The target was a bacterial DUF7673 domain-containing protein.

Target sequence: MEDRVRFALEKLLNVAHGDTGQSRRVGNFLLAWWNAGVHGGFDLTDLADLDREICEDIITIFTFIAREETLSYPNAYKPEIIQIIRRWRPHVEID

Starting nanobody binder, numbered sequentially along the chain: QVQLVESGGGLVQPGGSLRLSCAASGFTFSDYSMTWVRQAPGKGPEWIATIYYSGFAFYDDSTKGRFTISRDNAKNTLYLQMTSLKPEDTALYYCAKRGDSIYADDEDLYAYRGPGTQVTVSS

Predicted starting complex, target first:
């Protein structure tokens, strides 16, 4: 794991915590990684509605996920993910 | 080796304020997210807040607006400013360093932590 991936993830989590349309789209991306079966997938056309800097951070994460030999979830960021779920999936029960 | 030492706890009346500190050593403090967690007797650990290397902070809803997490990278110190304290805030408060991996198990989520400082809110 590299500082680049950790910093990109933290920047995306900060964006997703906000209250804008970009915040919602980044939330959708992170939750698709966390558990798409529960939270839904990420619409790739949403990249057109995100700032370039945010898209670069998504590319960093996507590249990291694609190159891992095993399925990998960001469990170290579970408390933040729970806050994102509460914001963008308020009807989903959190266990 | 990672060392975290909390201080600033004590007995305070309801409505009071306390500032907790966490002195960190053994790692590059400014590169890591830092977290405050509390644990009351008979309960599991309760996440309070995390502050990122960049200064952005996330808060649990139960303490949002009353507690403020902050850091001083020059002093390798993490802070928790607590206001409007309530008896339900009584707990052992400890700070935790986020690991290098994004893949921590639930058991390992707070593996890099200090011994904690007791906060007791009572009349």
């Amino acid at each position: 794991m590299e500082d680049r991936v950790r910093f990109a993830l933290e920047k995306l989590l900060n964006v997703a915590h906000g209250d804008t349309g970009q915040s919602r789209r980044v939330g959708n991306f992170l939750l698709a990684w966390w558990n798409a079966g529960v939270h839904g997938g990420f619409d790739l056309t949403d990249l057109a509605d995100l700032d370039r800097e945010i898209c670069e951070d998504i590319i960093t994460i996507f590249t990291f996920i694609a190159r891992e030999e095993t399925l990998s979830y960001p469990n170290a960021y579970k408390p933040e993910i729970i806050q994102i779920i509460r914001r963008w999936r308020p009807h989903v029960e959190i266990d | 080796q990672v060392q975290l030492v909390e201080s600033g706890g004590g007995l305070v009346q309801p409505g009071g304020s306390l500032r907790l500190s966490c002195a960190a050593s053994g790692f590059t403090f400014s590169d890591y997210s830092m977290t405050w967690v509390r644990q009351a007797p008979g309960k599991g650990p309760e996440w309070i807040a995390t502050i990122y290397y960049s200064g952005f902070a996330f808060y649990d809803d139960s303490t949002k607006g009353r507690f403020t997490i902050s850091r001083d990278n020059a002093k390798n110190t993490l802070y928790l400013q607590m206001t409007s304290l309530k008896p339900e805030d009584t707990a052992l408060y400890y700070c935790a360093k986020r690991g290098d991996s994004i893949y921590a198990d639930d058991e390992d989520l707070y593996a890099y932590r200090g011994p904690g400082t007791q906060v007791t809110v009572s009349s």

All structures and outcomes here were computed, so better and worse refer to predictions rather than measured affinities.

## Variant 1: D31P/S33Y/R98Y/Y103L

After D31P/S33Y/R98Y/Y103L, the binder was predicted to bind far more loosely. Originally, its Asp31 backbone, Ser33 and Tyr103 had hydrogen-bonded to target Arg6, Glu10 and Ser72, respectively, and its Arg98 had formed a salt bridge with target Glu80. The variant could not be placed reliably, and no single substitution could be blamed. The starting sequence remained the working design.

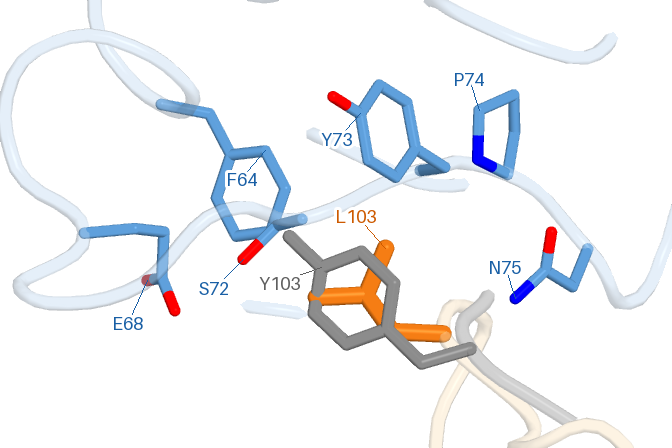
Y103L near target Phe64, Ser72 and Tyr73, with the old side chain gray, the new one orange and target residues blue. Throughout, dashed lines are the polar contacts of just the one model drawn; some don't hold up in repeat predictions, and the text doesn't count them.

## Variant 2: R98Y/Y110W

R98Y/Y110W made no appreciable difference to predicted complex formation and was not kept. In the binder's CDR3 loop, Tyr98 replaced the salt bridge to target Glu80 with a hydrogen bond and still lay against target Tyr77. Binder residue 110 only grazed target Pro79, whichever ring it carried.

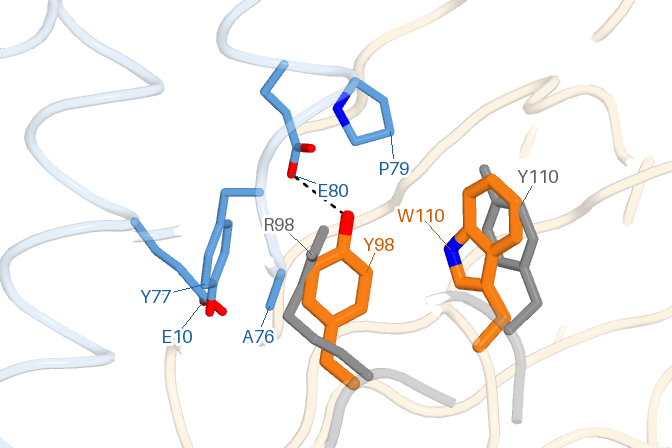
R98Y/Y110W near target Tyr77, Pro79 and Glu80.

## Variant 3: Y53V/F58N/I102N/L109M

Y53V/F58N/I102N/L109M was a large predicted setback. Binder Ile102 had nestled among target Leu9, Trp33, Phe64, Pro74 and Tyr77, a hydrophobic patch probably ill suited to polar asparagine. However, the binder also lost aromatic rings at 53 and 58, and no dependable model of the complex emerged, so the cause stayed open.

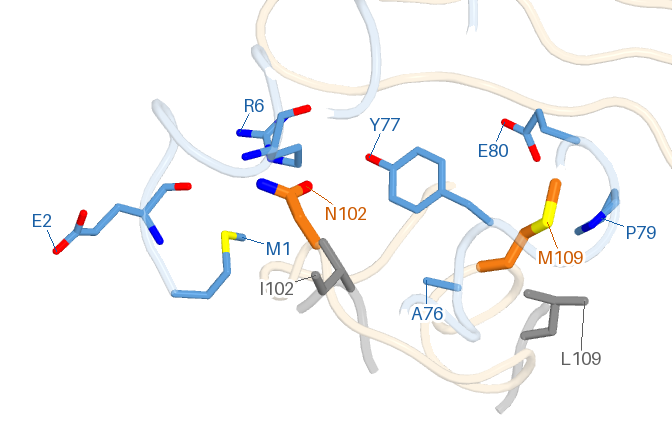
I102N/L109M, overlaid on the working design's pose, near target Arg6, Ala76, Tyr77 and Pro79.

## Variant 4: Y52R

The Y52R variant was modelled as a worse binder than the working design. Tyr52, in the binder's CDR2, had touched target Glu10, Leu13 and Tyr77 and hydrogen-bonded to Glu80. Arginine might seem a good match for those glutamates, but its placement was too uncertain to explain the loss.

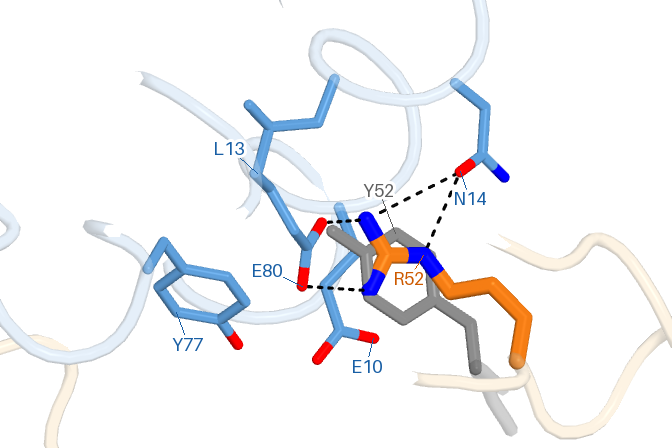
Y52R near target Glu10, Leu13 and Glu80.

## Variant 5: F56S/F58Y/R98I/Y103T

After F56S/F58Y/R98I/Y103T, the binder was expected to bind about as before, and the set was not adopted. Its Ser56 and Tyr58 hydrogen-bonded to target Asn14, while its Ile98 and Thr103 gave up polar bonds but stayed against target Tyr77 and Phe64, respectively. Gains and losses may have cancelled.

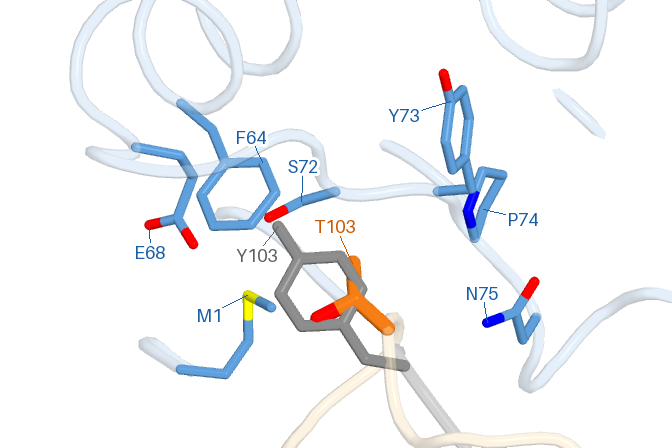
Y103T near target Phe64, Ser72 and Tyr73.

## Variant 6: R98H

For complex formation, R98H meant a large predicted loss. Binder Arg98 had reached target Glu80, Tyr77 and the Ala76 backbone, whereas the variant gave no trustworthy arrangement. Lost charge alone seemed an insufficient explanation, since uncharged tyrosine and isoleucine had been tolerated here alongside other substitutions.

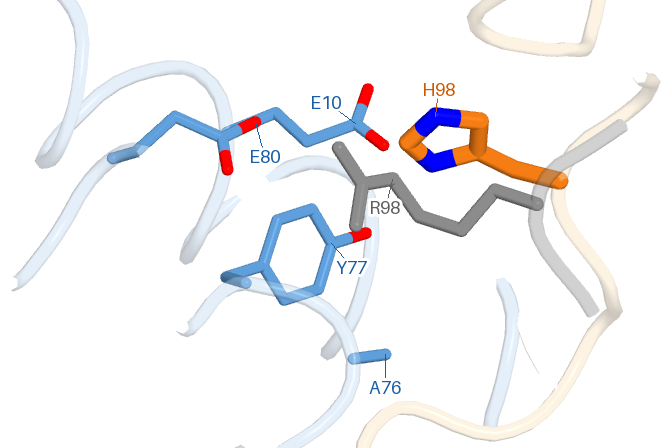
R98H near target Ala76, Tyr77 and Glu80.

## Variant 7: Y52W

Y52W was computed to be a setback. Binder Trp52 kept tyrosine's neighbours but hydrogen-bonded to the backbone of target Glu10 instead of to Glu80. The larger ring may have fitted this space less comfortably.

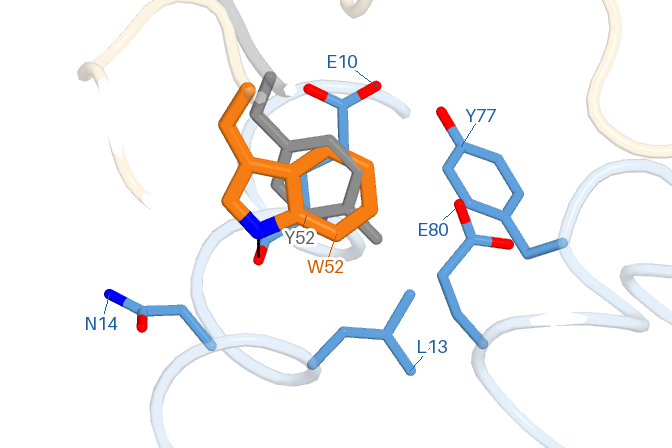
Y52W near target Glu10, Leu13, Tyr77 and Glu80.

## Variant 8: F56H

The F56H variant was predicted to bind better than the working design and replaced it. In the binder's CDR2, Phe56 had simply rested against target Asn14. Histidine touched and hydrogen-bonded to both Asn14 and His17, suggesting that a polar ring suited this polar stretch of target helix. Elsewhere, binder Arg98 gained a salt bridge to target Glu10, and binder Asp61 took over from Asp60 in pairing with target Arg86.

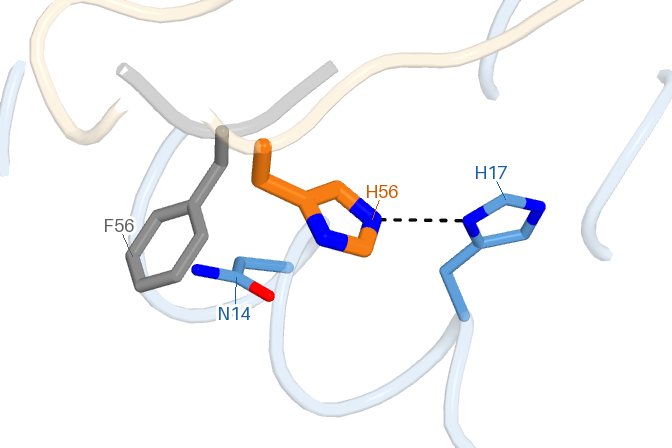
F56H near target Asn14 and His17.

## Variant 9: R98A

After R98A, the binder was expected to bind much more loosely. Alanine made no lasting contact, forfeiting the salt bridges to target Glu10 and Glu80, the hydrogen bond to Ala76 and the packing against Tyr77. Every tolerated residue here had touched target Tyr77, so filling this space with a suitable shape may have mattered more than charge.

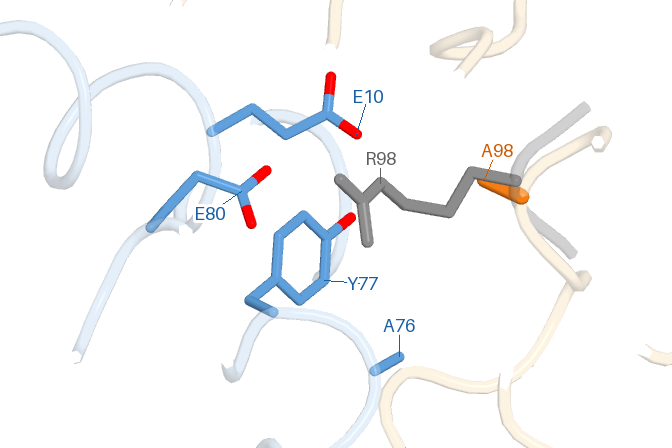
R98A near target Glu10, Ala76, Tyr77 and Glu80.

## Variant 10: T50F

The computed consequence of T50F was a large loss in complex formation. Thr50, in the binder's CDR2, had only brushed target Glu80. A bulky nonpolar ring may have crowded that carboxylate, though there was no reliable structure to confirm this.

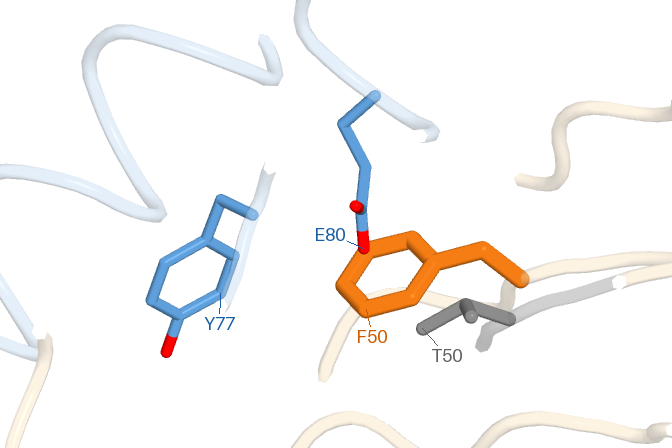
T50F near target Tyr77 and Glu80.

## Variant 11: Y103W/L109D

Y103W/L109D was a severe predicted setback. Binder Trp103 lost tyrosine's hydrogen bonds to target Glu68 and Ser72 and its contact with Tyr73. At binder position 109, charged aspartate gave up leucine's nonpolar contact with target Ala76. Either CDR3 substitution could have been responsible.

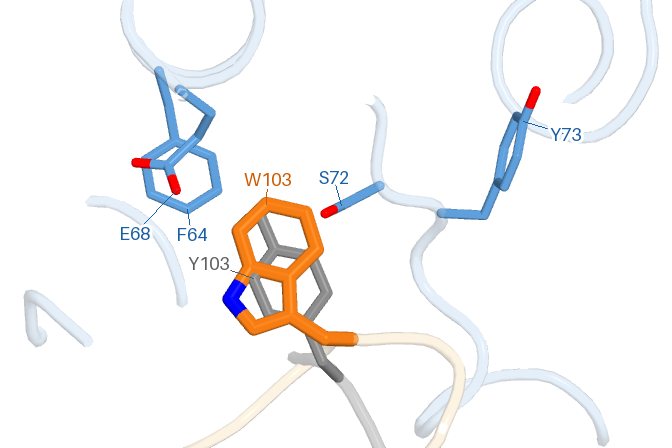
Y103W near target Phe64, Glu68, Ser72 and Tyr73.

## Variant 12: S54K

The S54K variant was modelled as a far worse binder than the working design. Ser54, in the binder's CDR2, had just reached target Asn14, and lysine found no stable partner. Binder Phe58 also lost target Gln83, and binder Arg98 its bridge to target Glu10. The long, charged chain may have unsettled the loop's fit.

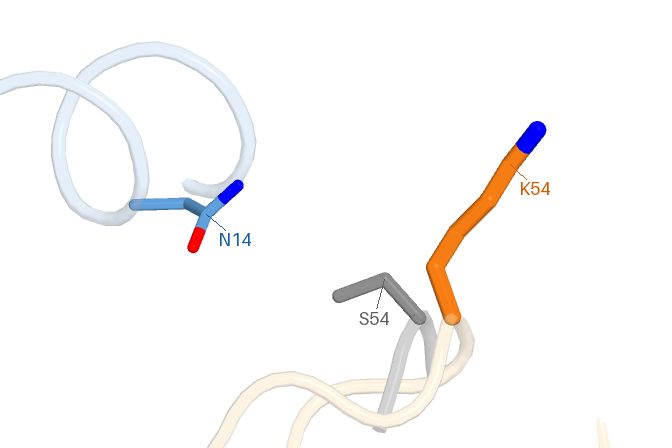
S54K near target Asn14.

## Variant 13: S54P

After S54P, predicted binding was much weaker. Proline made no persistent target contact, and binder His56 lost its hydrogen bond to target Asn14. Because proline restricts the backbone, it may have distorted CDR2.

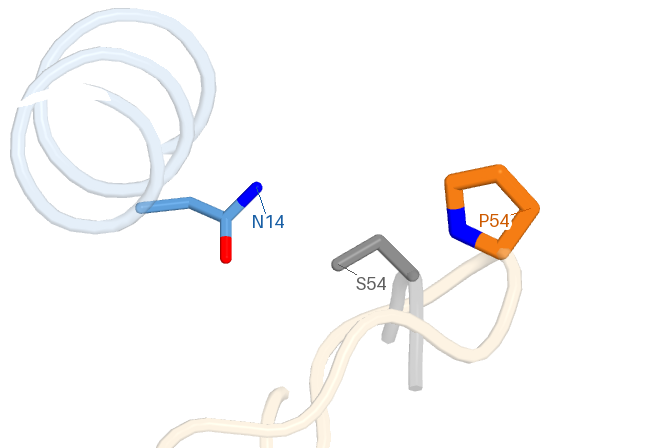
S54P near target Asn14.

## Variant 14: S33H

S33H brought a large loss in predicted complex formation. In the binder's CDR1, serine had lightly touched target Glu10, whereas histidine hydrogen-bonded to Glu10 and Glu80 and met Leu13. However, binder Tyr52 lost its packing against target Glu10 and its bond to Glu80. The new contacts apparently came at a neighbour's expense.

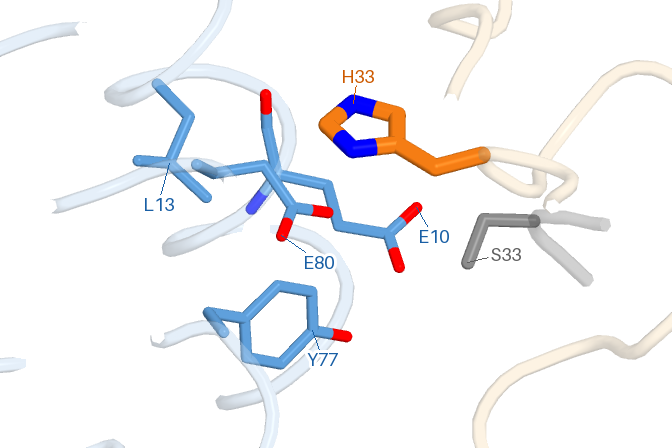
S33H near target Glu10, Leu13 and Glu80.

## Variant 15: F58R

F58R was computed to be a major setback. Binder Phe58 had spanned target Leu13, His17, Glu80 and Gln83, and arginine retained only His17. A flexible, charged chain probably could not replace the ring's broad packing surface.

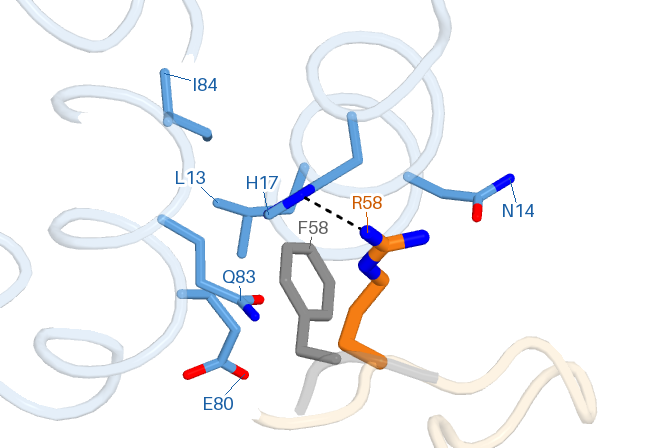
F58R near target Leu13, His17, Glu80 and Gln83.

## Variant 16: Y52L/Y103F

The Y52L/Y103F variant was predicted to be a far better binder and became the working design, retaining His56. Binder Leu52 lay against target Glu10 and Asn14, leaving target Glu80 to hydrogen-bond with binder Thr50. The backbone of binder Tyr53 gained a bond to target Glu10, although binder Arg98 lost its bridge there. Binder Phe103 kept the packing against target Phe64, Ser72 and Tyr73 without tyrosine's hydrogen bonds. This variant alone could not apportion the credit.

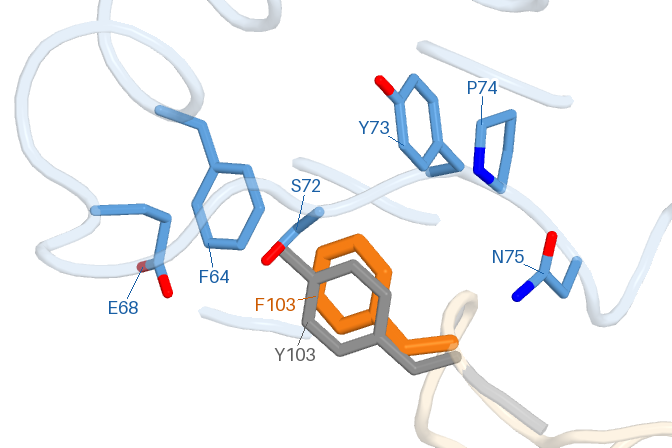
Y103F near target Phe64, Glu68, Ser72 and Tyr73.

## Variant 17: F103Y

After F103Y, the binder was expected to bind much as before, so Phe103 stayed. Either ring rested against target Phe64, Ser72 and Tyr73. This reversal pointed to Y52L as the source of the preceding gain, perhaps because leucine, smaller than tyrosine, tryptophan or arginine, let its neighbours approach the target glutamates.

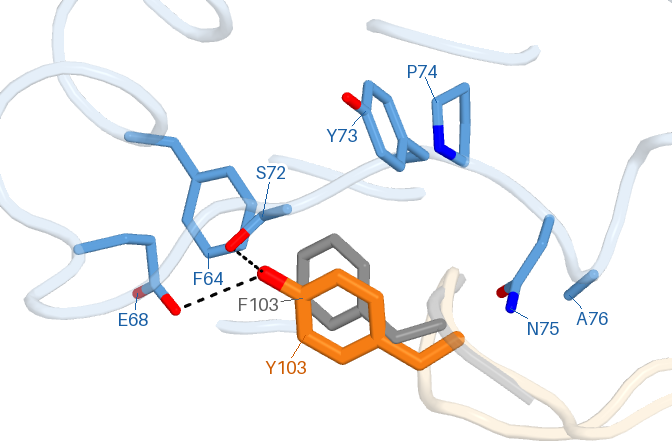
F103Y near target Phe64, Ser72 and Tyr73.

## Variant 18: S33A/Y53F/S54T/D105S

S33A/Y53F/S54T/D105S produced a gain in predicted complex formation and was carried forward. Binder Phe53 kept its contacts with target Phe7 and Glu10 and added Lys11. Binder Thr54 also reached target Lys11 and hydrogen-bonded to Asn14. Binder Ala33 gave up serine's hydrogen bond to target Glu10, while binder residue 105 had no regular target contact before or after. The added CDR2 contacts plausibly helped, but no substitution was tested alone.

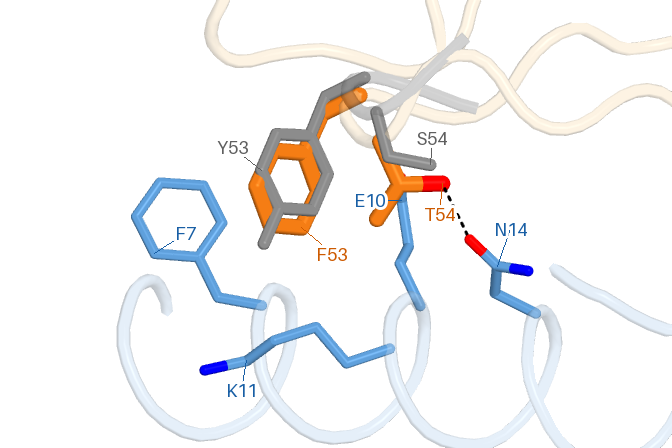
Y53F/S54T near target Phe7, Glu10, Lys11 and Asn14.

## What the predictions favored

The best design overall was variant 18: QVQLVESGGGLVQPGGSLRLSCAASGFTFSDYAMTWVRQAPGKGPEWIATILFTGHAFYDDSTKGRFTISRDNAKNTLYLQMTSLKPEDTALYYCAKRGDSIFASDEDLYAYRGPGTQVTVSS

It carried S33A/Y52L/Y53F/S54T/F56H/Y103F/D105S and was predicted to bind far better than the start, with a confidently modelled interface.

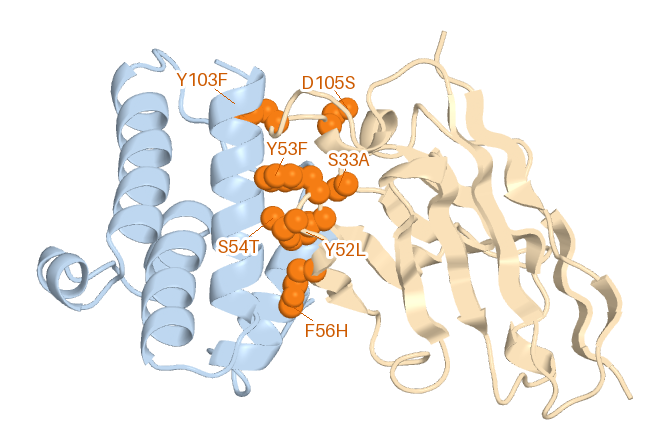
The whole final complex, with the target pale blue, the binder pale orange and side chains that differ from the start as orange spheres.

Along the target helix from Phe7 to His17, the predictions favored a binder CDR2 that combined packing with hydrogen bonds: leucine at 52, aromatic rings at 53 and 58, histidine at 56, and small polar side chains at 50 and 54. The evidence was clearest for Leu52 and His56.

In the binder's CDR3, the favored designs kept hydrophobic Ile102 against target Leu9, Trp33 and Tyr77, with its backbone bonded to target Asn75 and Ala76, although it was never varied alone. Phenylalanine and tyrosine served equally at binder position 103. Binder Arg98 paired with target Glu80, though tyrosine and isoleucine were tolerated there in combinations.

The predictions argued against added bulk at binder positions 33 and 50, tryptophan or arginine at 52, lysine or proline at 54, arginine at 58, and alanine or histidine at 98. Despite the target's glutamates, they favored close fit and well-placed hydrogen bonds over extra positive charge.